# Designing a minibinder against Cas5

The target is the type I-B CRISPR-associated protein Cas5 from Thermotogales.

Target sequence: MNVVVFRIKGSYANFRKVYTTTSSNTLSFPPRTAILGIIGAILGYDNGGGRAYHLEKLSNLETSVIVEKKLEKIRTPVNYIHTKDGGRTQIILELIKNPSYLVFLQKNDFDDWNRLVQMLENGESVFTPYLGLSEFIAKVEFVGIFEAEKEENLPCPVNSVIPQSRAEIMVEKNVLYLKERATRSMDKERKYIEHETYILRKDAQPITVKSAEVWKVDEWRIIWM

Starting binder: GKEEKFEEIFEEAKKEVEEYEKEGLSEMDPKEQLILQGIIYFARRMPPKDEDEFEEFLEKKLQ

Backbone model:
Amino acid sequence: MNVVVFRIKGSYANFRKVYTTTSSNTLSFPPRTAILGIIGAILGYDNGGGRAYHLEKLSNLETSVIVEKKLEKIRTPVNYIHTKDGGRTQIILELIKNPSYLVFLQKNDFDDWNRLVQMLENGESVFTPYLGLSEFIAKVEFVGIFEAEKEENLPCPVNSVIPQSRAEIMVEKNVLYLKERATRSMDKERKYIEHETYILRKDAQPITVKSAEVWKVDEWRIIWM
Amino acid sequence: GKEEKFEEIFEEAKKEVEEYEKEGLSEMDPKEQLILQGIIYFARRMPPKDEDEFEEFLEKKLQ
Repeated sequence: MNVVVFRIKGSYANFRKVYTTTSSNTLSFPPRTAILGIIGAILGYDNGGGRAYHLEKLSNLETSVIVEKKLEKIRTPVNYIHTKDGGRTQIILELIKNPSYLVFLQKNDFDDWNRLVQMLENGESVFTPYLGLSEFIAKVEFVGIFEAEKEENLPCPVNSVIPQSRAEIMVEKNVLYLKERATRSMDKERKYIEHETYILRKDAQPITVKSAEVWKVDEWRIIWM
Repeated sequence: GKEEKFEEIFEEAKKEVEEYEKEGLSEMDPKEQLILQGIIYFARRMPPKDEDEFEEFLEKKLQ
């Protein structure tokens, strides 16, 4: 099968976690819904009144992501000035410093697939994509189009984030593993929300997997997230 | 021009960083905090297409 690969990177990112009671904490990687949002921005899907439009159009698109750099998170105050009264609100953001991700897309038959590939190849975007918050502009780099092959030899190292429900990992001593619960999909009315728990290493190194549907894509091994 | 706007953004970010330092609100190195606040202020005021040029401006200011 054909797989399109591109990189997203920037100076900072904040992939907002589902509600907590305290601060704006971040996932360590873009969840599938954020990846679909970036694709929607590239294609110019207008979400003025219909926020779920891109989610419906891209609902069957399989994605995966590799965290390319060792994860470094920072916390910083940020002041917002209210446009109505000039007042200030200070919040504490958790940010990923110097984020860099490889994004994998399985070839799909949605109407704009060929246009998406052409825009990625040309470095074009209708709307500015961002890494979570709109202050953090995403730089998008096309990497290539590859034919994926199913990995028959398990256990094997896997570069991508690992969906816990569809994989068994081999835990190694003295390795810091992260488990992060993220939204995988939702319907256009946001009434039904699907979640998954993802496993990754803080040092961004591959995880050995005993059981999963693993795909070889060029030099990488991935599991669809 | 564009460079004059970059200078205004830099000075606003610098004021913000000085406030955070006085209040003890940031654990970041002041140089790193200035880059971060500069990027945030840039994103609020300038077209995204100019961000690379602004980052080069910041690097030169902070040498």

All structures and binding changes here are computed predictions, and none has been checked by measurement.

## Design 1

Problem: What does p.Glu32Asp, in helix 2, do to the starting binder?

Solution: The modelled interaction gets much weaker. Glu32 forms a salt bridge with target Lys97, whereas the variant cannot be placed reliably on the target. Aspartate keeps the charge but is one carbon shorter, so reach probably matters. The starting binder remains the running best.

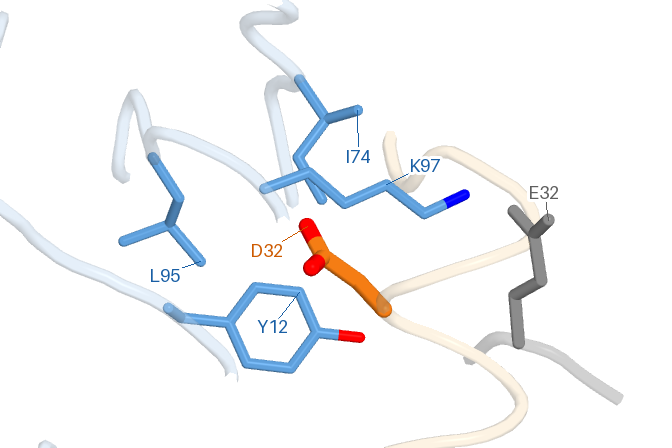
The p.Glu32Asp variant is laid onto the earlier pose, with the old side chain gray, the new one orange, and target Tyr12, Ile74, Leu95 and Lys97 blue. The close-ups each come from a single predicted structure, whose polar contacts are dashed; the text counts only contacts that most of the models share.

## Design 2

Problem: How does p.Glu51Tyr, in helix 3, compare with the running best?

Solution: It is predicted to bind more tightly. Glu51 rests against target Ile137, while tyrosine lies against both Ile137 and Lys139. Its ring plausibly covers their nonpolar carbons better, although contacts also shift elsewhere. The edit is carried forward.

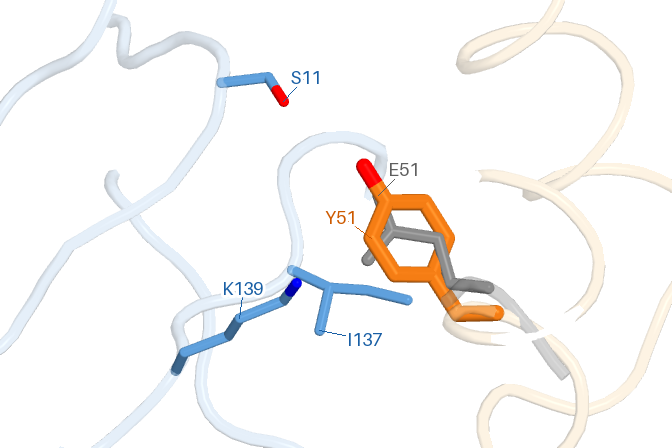
Edit p.Glu51Tyr is shown with target Ser11, Ile137 and Lys139.

## Design 3

Problem: Does p.Glu23Asn, in helix 1, change predicted binding?

Solution: It scores about level with the running best and is not kept. Glu23 only grazes target Gln90, and the shorter asparagine makes no lasting contact, so there seems little to lose.

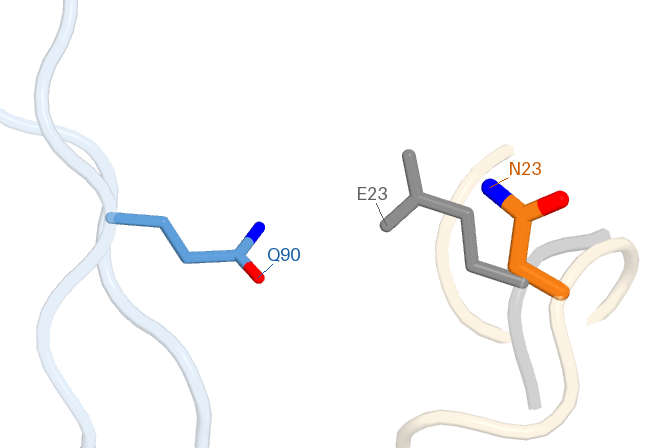
Edit p.Glu23Asn is shown with target Gln90.

## Design 4

Problem: What follows from p.Arg44Leu, in helix 2?

Solution: This edit is expected to hurt and is dropped. Arg44 hydrogen-bonds to the backbone of target Asn79, while leucine has no persistent contact with the target. Binder Ile40 picks up target Tyr80, but binder Leu36 loses target Thr76. Arginine's long, polar side chain appears to suit this spot better.

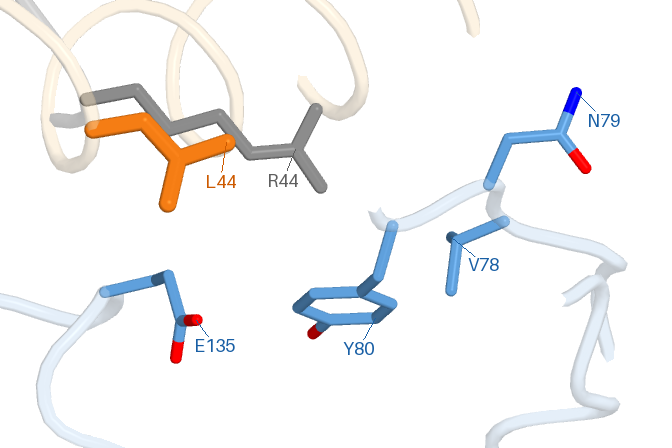
Edit p.Arg44Leu is shown with target Val78, Asn79, Tyr80 and Glu135.

## Design 5

Problem: How does p.Pro48Leu, in helix 3, fare?

Solution: The design is predicted to bind more weakly, so proline stays. Pro48 sits against target Thr128, and leucine touches Ile137 as well. Other contacts appear too, though binder Leu36 loses target Thr76. The contacts do not readily explain the decline; proline's rigid ring may help shape this part of the binder.

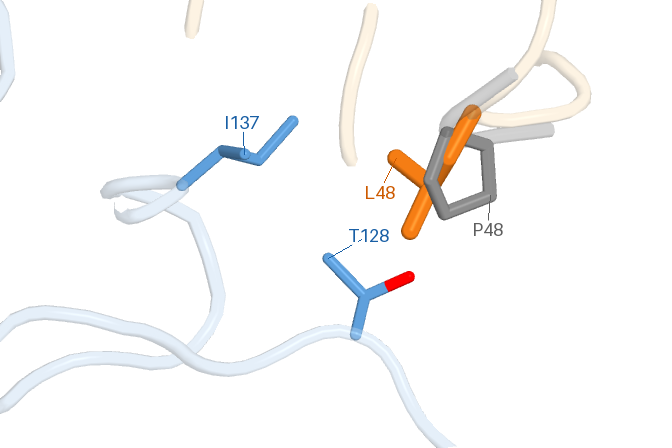
Edit p.Pro48Leu is shown with target Thr128 and Ile137.

## Design 6

Problem: What is the effect of p.Leu36Gly, in helix 2?

Solution: It scores far below the running best and is discarded. Leu36 nestles among target Tyr12, Thr76, Leu95 and Phe136, and with glycine the model finds no dependable binding position. Removing the side chain probably empties this largely hydrophobic patch and may also loosen the helix.

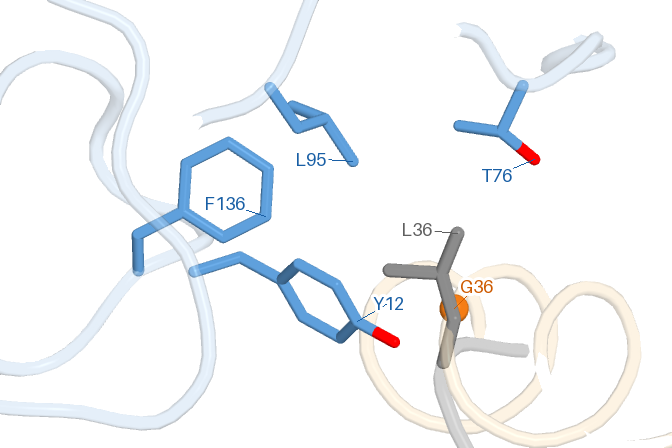
Edit p.Leu36Gly is shown with target Tyr12, Thr76, Leu95 and Phe136.

## Design 7

Problem: What happens with p.Leu25Tyr, in the loop after helix 1?

Solution: Predicted binding is essentially unchanged, and leucine stays. Both side chains lean on target Pro77, and tyrosine also reaches Gln90. However, binder Tyr20 and Arg44 lose hydrogen bonds to target Asn79, which may cancel the gain.

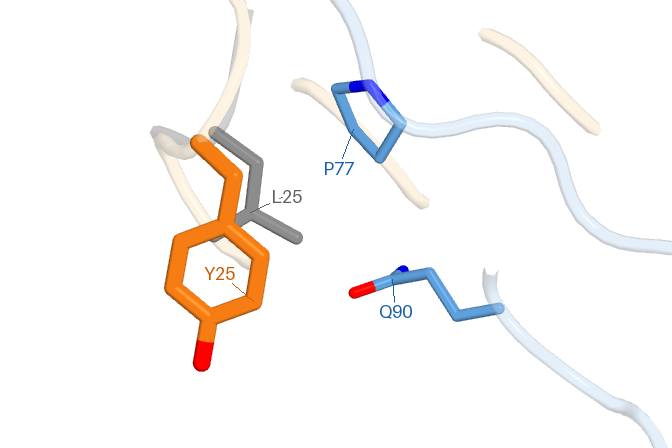
Edit p.Leu25Tyr is shown with target Pro77 and Gln90.

## Design 8

Problem: Does p.Asp52Asn, in helix 3, alter the modelled interaction?

Solution: The modelled interaction holds about steady, and the edit is not adopted. Asp52 forms a salt bridge with target Lys139, which neutral asparagine merely brushes. That bridge seems dispensable here, perhaps because binder Glu55 pairs with the same lysine.

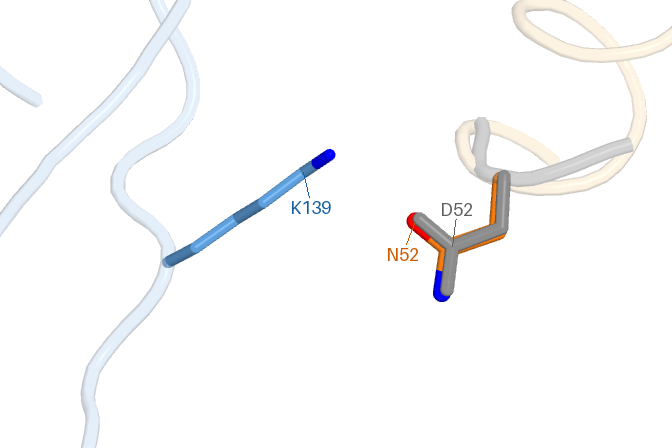
Edit p.Asp52Asn is shown with target Lys139.

## Design 9

Problem: How does p.Glu55Leu, in helix 3, compare with the running best?

Solution: It is predicted to boost binding. Glu55 hydrogen-bonds to target Ser11 and forms a salt bridge with Lys139, whereas leucine only skims Ser11. The contacts do not account for the gain. Leucine may favor the helix or relieve repulsion from nearby binder Asp52. This design becomes the running best.

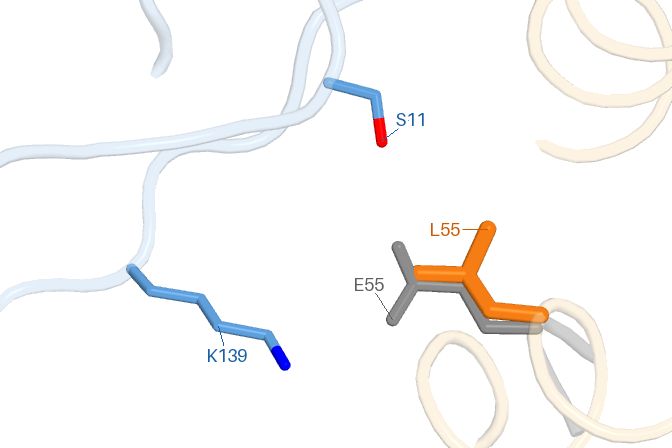
Edit p.Glu55Leu is shown with target Ser11 and Lys139.

## Design 10

Problem: What does p.Glu16Gln, in helix 1, do?

Solution: It is expected to make little difference, so glutamate stays. Glu16 lies against target Asn79 and hydrogen-bonds to it. Glutamine keeps that bond and adds one to target Arg88, while binder Met28 and Ile40 lose contacts elsewhere. A polar side chain seems sufficient, charged or not.

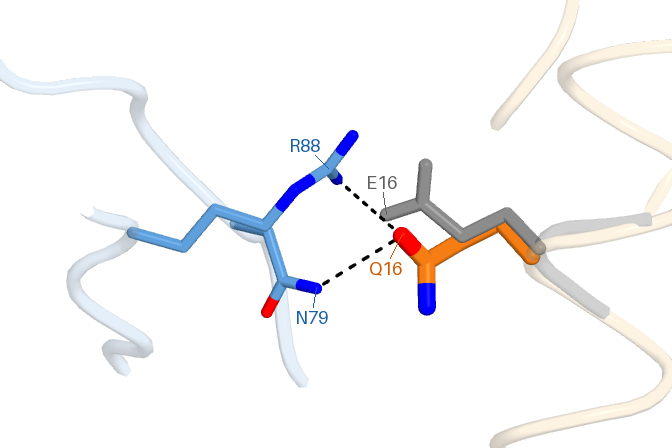
Edit p.Glu16Gln is shown with target Asn79 and Arg88.

## Design 11

Problem: What is the outcome of p.Tyr51Phe, in helix 3?

Solution: The modelled interaction gets weaker, and tyrosine is retained. Either ring rests on target Ile137, but binder Met28 loses target Thr76 and binder Ile40 loses target Glu135. Only a hydroxyl separates the two side chains, so that group apparently helps, although no hydrogen bond from Tyr51 to the target explains why.

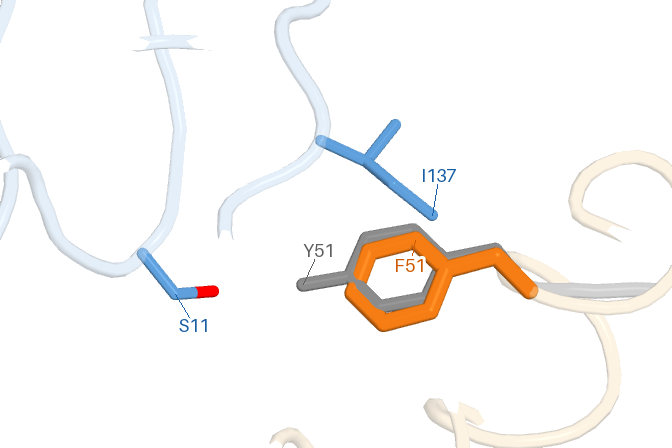
Edit p.Tyr51Phe is shown with target Ser11 and Ile137.

## Design 12

Problem: How does p.Pro48Glu, in helix 3, affect predicted binding?

Solution: It is predicted to diminish binding sharply and is rejected. Glutamate keeps proline's contact with target Thr128 and adds Ile137, and binder Tyr51 gains a hydrogen bond to target Ser11. As with leucine, extra contact does not compensate, again suggesting a structural role for proline. A charge against nonpolar Ile137 may add to the cost.

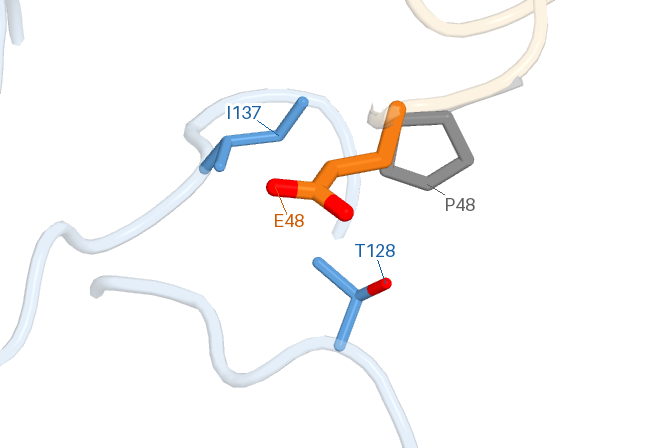
Edit p.Pro48Glu is shown with target Thr128 and Ile137.

## Design 13

Problem: Where does p.Ser26Met, in the loop after helix 1, leave the design?

Solution: It scores about the same as the running best and is not carried forward. Ser26 lightly touches target Thr76 and Pro77, while methionine holds no regular contact. Binder Tyr20 and Met28 also lose some contacts. The flexible methionine may simply turn away from the target.

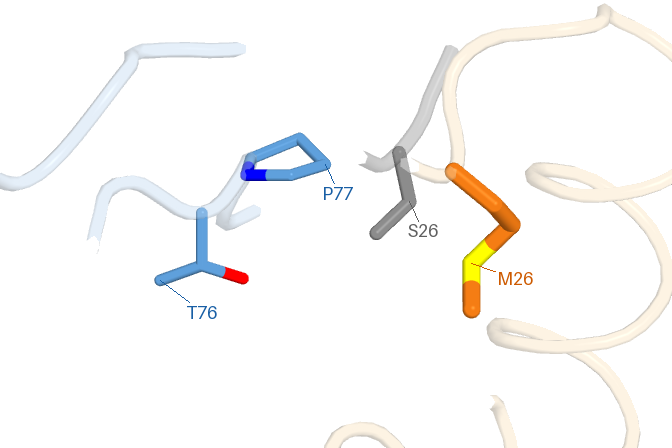
Edit p.Ser26Met is shown with target Thr76 and Pro77.

## Design 14

Problem: What follows from p.Leu36Phe, in helix 2?

Solution: The modelled interaction gets stronger. Leu36 now contacts target Tyr12, Leu95 and Phe136; phenylalanine keeps these and adds Thr76 and Val78. Binder Ile40 trades target Val78 for Phe136, and binder Gln33 loses its hydrogen bond to target Thr76. Together with the glycine result, this suggests that the patch rewards hydrophobic bulk. Phe36 joins the running best.

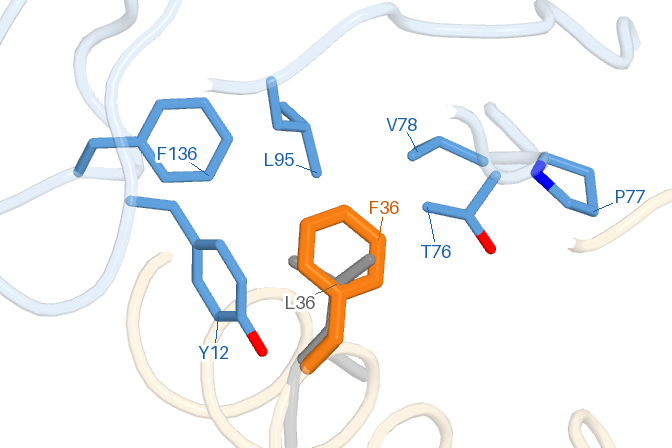
Edit p.Leu36Phe is shown with target Tyr12, Thr76, Pro77, Val78, Leu95 and Phe136.

## Design 15

Problem: How does p.Tyr20Leu, in helix 1, fare?

Solution: The edit is expected to help and is kept. Tyr20 lies against target Pro77 and Asn79 and hydrogen-bonds to the latter, including its backbone. Leucine retains only Pro77, and binder Arg44 loses its salt bridge with target Glu135. These losses leave the improvement unexplained, though a smaller nonpolar side chain may fit more comfortably against the proline.

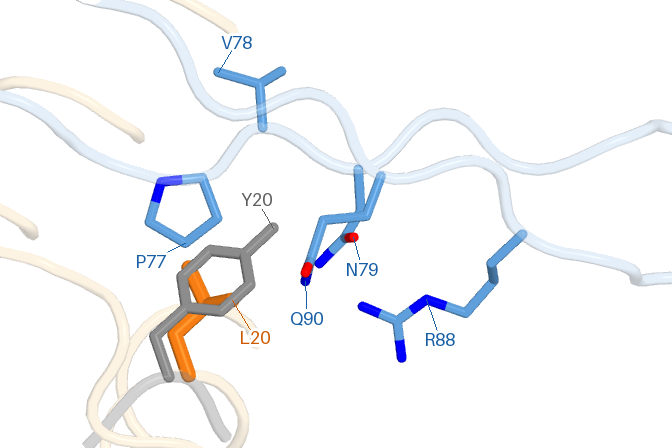
Edit p.Tyr20Leu is shown with target Pro77, Val78, Asn79, Arg88 and Gln90.

## Design 16

Problem: What is the effect of p.Val17Ala, in helix 1?

Solution: Predicted binding stays much as it is, and valine remains. Neither side chain makes sustained contact with the target, which probably explains why the trimming is tolerated.

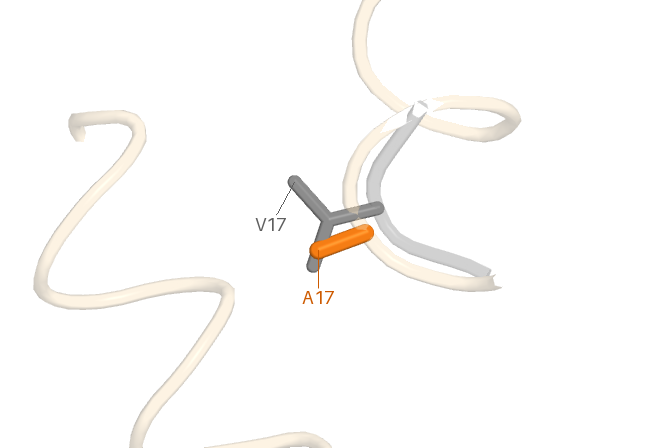
Edit p.Val17Ala is shown with no target residue close enough to draw.

## Design 17

Problem: How does p.Arg44Phe, in helix 2, compare with the running best?

Solution: It scores below the running best and is set aside. Arginine and phenylalanine both rest against target Tyr80, so contacts alone do not explain the drop. Since leucine is also predicted to hurt here, arginine's polarity or positive charge near target Glu135 may matter even without a stable salt bridge.

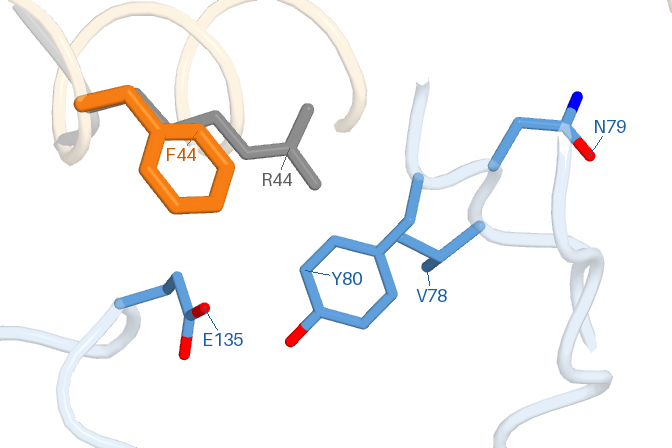
Edit p.Arg44Phe is shown with target Val78, Asn79, Tyr80 and Glu135.

## Design 18

Problem: What does p.Ser26Phe, in the loop after helix 1, do?

Solution: The design is predicted to bind far more weakly, so serine stays. Ser26 now sits against target Thr76 and hydrogen-bonds to it, whereas phenylalanine makes no lasting contact. Binder Leu25 also loses target Pro77, and binder Glu27 loses its backbone hydrogen bond with target Arg75. The rigid ring probably displaces the loop. The earlier methionine is more flexible and replaces a serine that is less engaged.

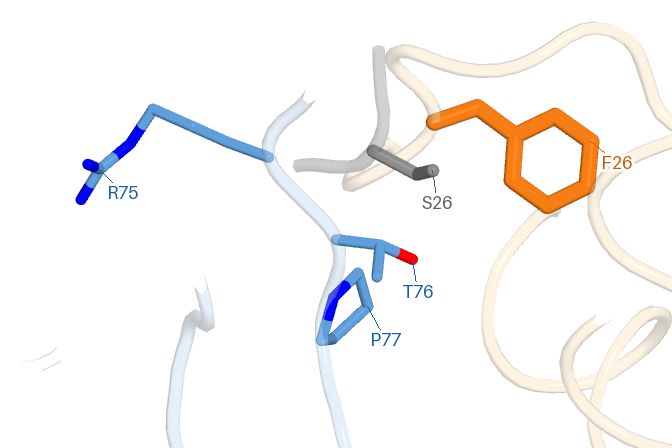
Edit p.Ser26Phe is shown with target Arg75, Thr76 and Pro77.

## The overall best

Design 15 is the overall best, carrying p.Tyr20Leu, p.Leu36Phe, p.Glu51Tyr and p.Glu55Leu. It is predicted to bind far more tightly than the starting binder, and its interface is modelled with confidence.

Final binder: GKEEKFEEIFEEAKKEVEELEKEGLSEMDPKEQLIFQGIIYFARRMPPKDYDEFLEFLEKKLQ

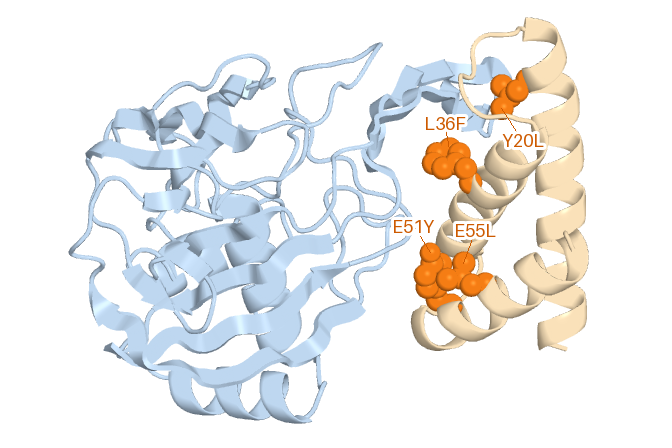
The whole final complex shows the target in pale blue, the binder in pale orange, and side chains that differ from the start as orange spheres.

## What this target wants

The predictions favor an interface anchored on binder helix 2. Position 36 wants a large hydrophobic side chain, with phenylalanine covering target Tyr12, Thr76, Val78, Leu95 and Phe136. Position 32 wants glutamate's reach to target Lys97, and position 44 prefers arginine beside target Tyr80.

In helix 3, the predictions favor proline at 48 against target Thr128, tyrosine at 51 against target Ile137, and leucine over glutamate at 55. Elsewhere they favor leucine at 20 against target Pro77 and a small serine at 26 bonding to target Thr76. Binder positions 16, 17, 23, 25 and 52 tolerate the edits tried.

The predictions argue against shortening Glu32, emptying position 36, making position 44 hydrophobic, replacing Pro48, removing the Tyr51 hydroxyl or placing a bulky ring at 26. Extra contacts alone are an unreliable guide to predicted binding on this target.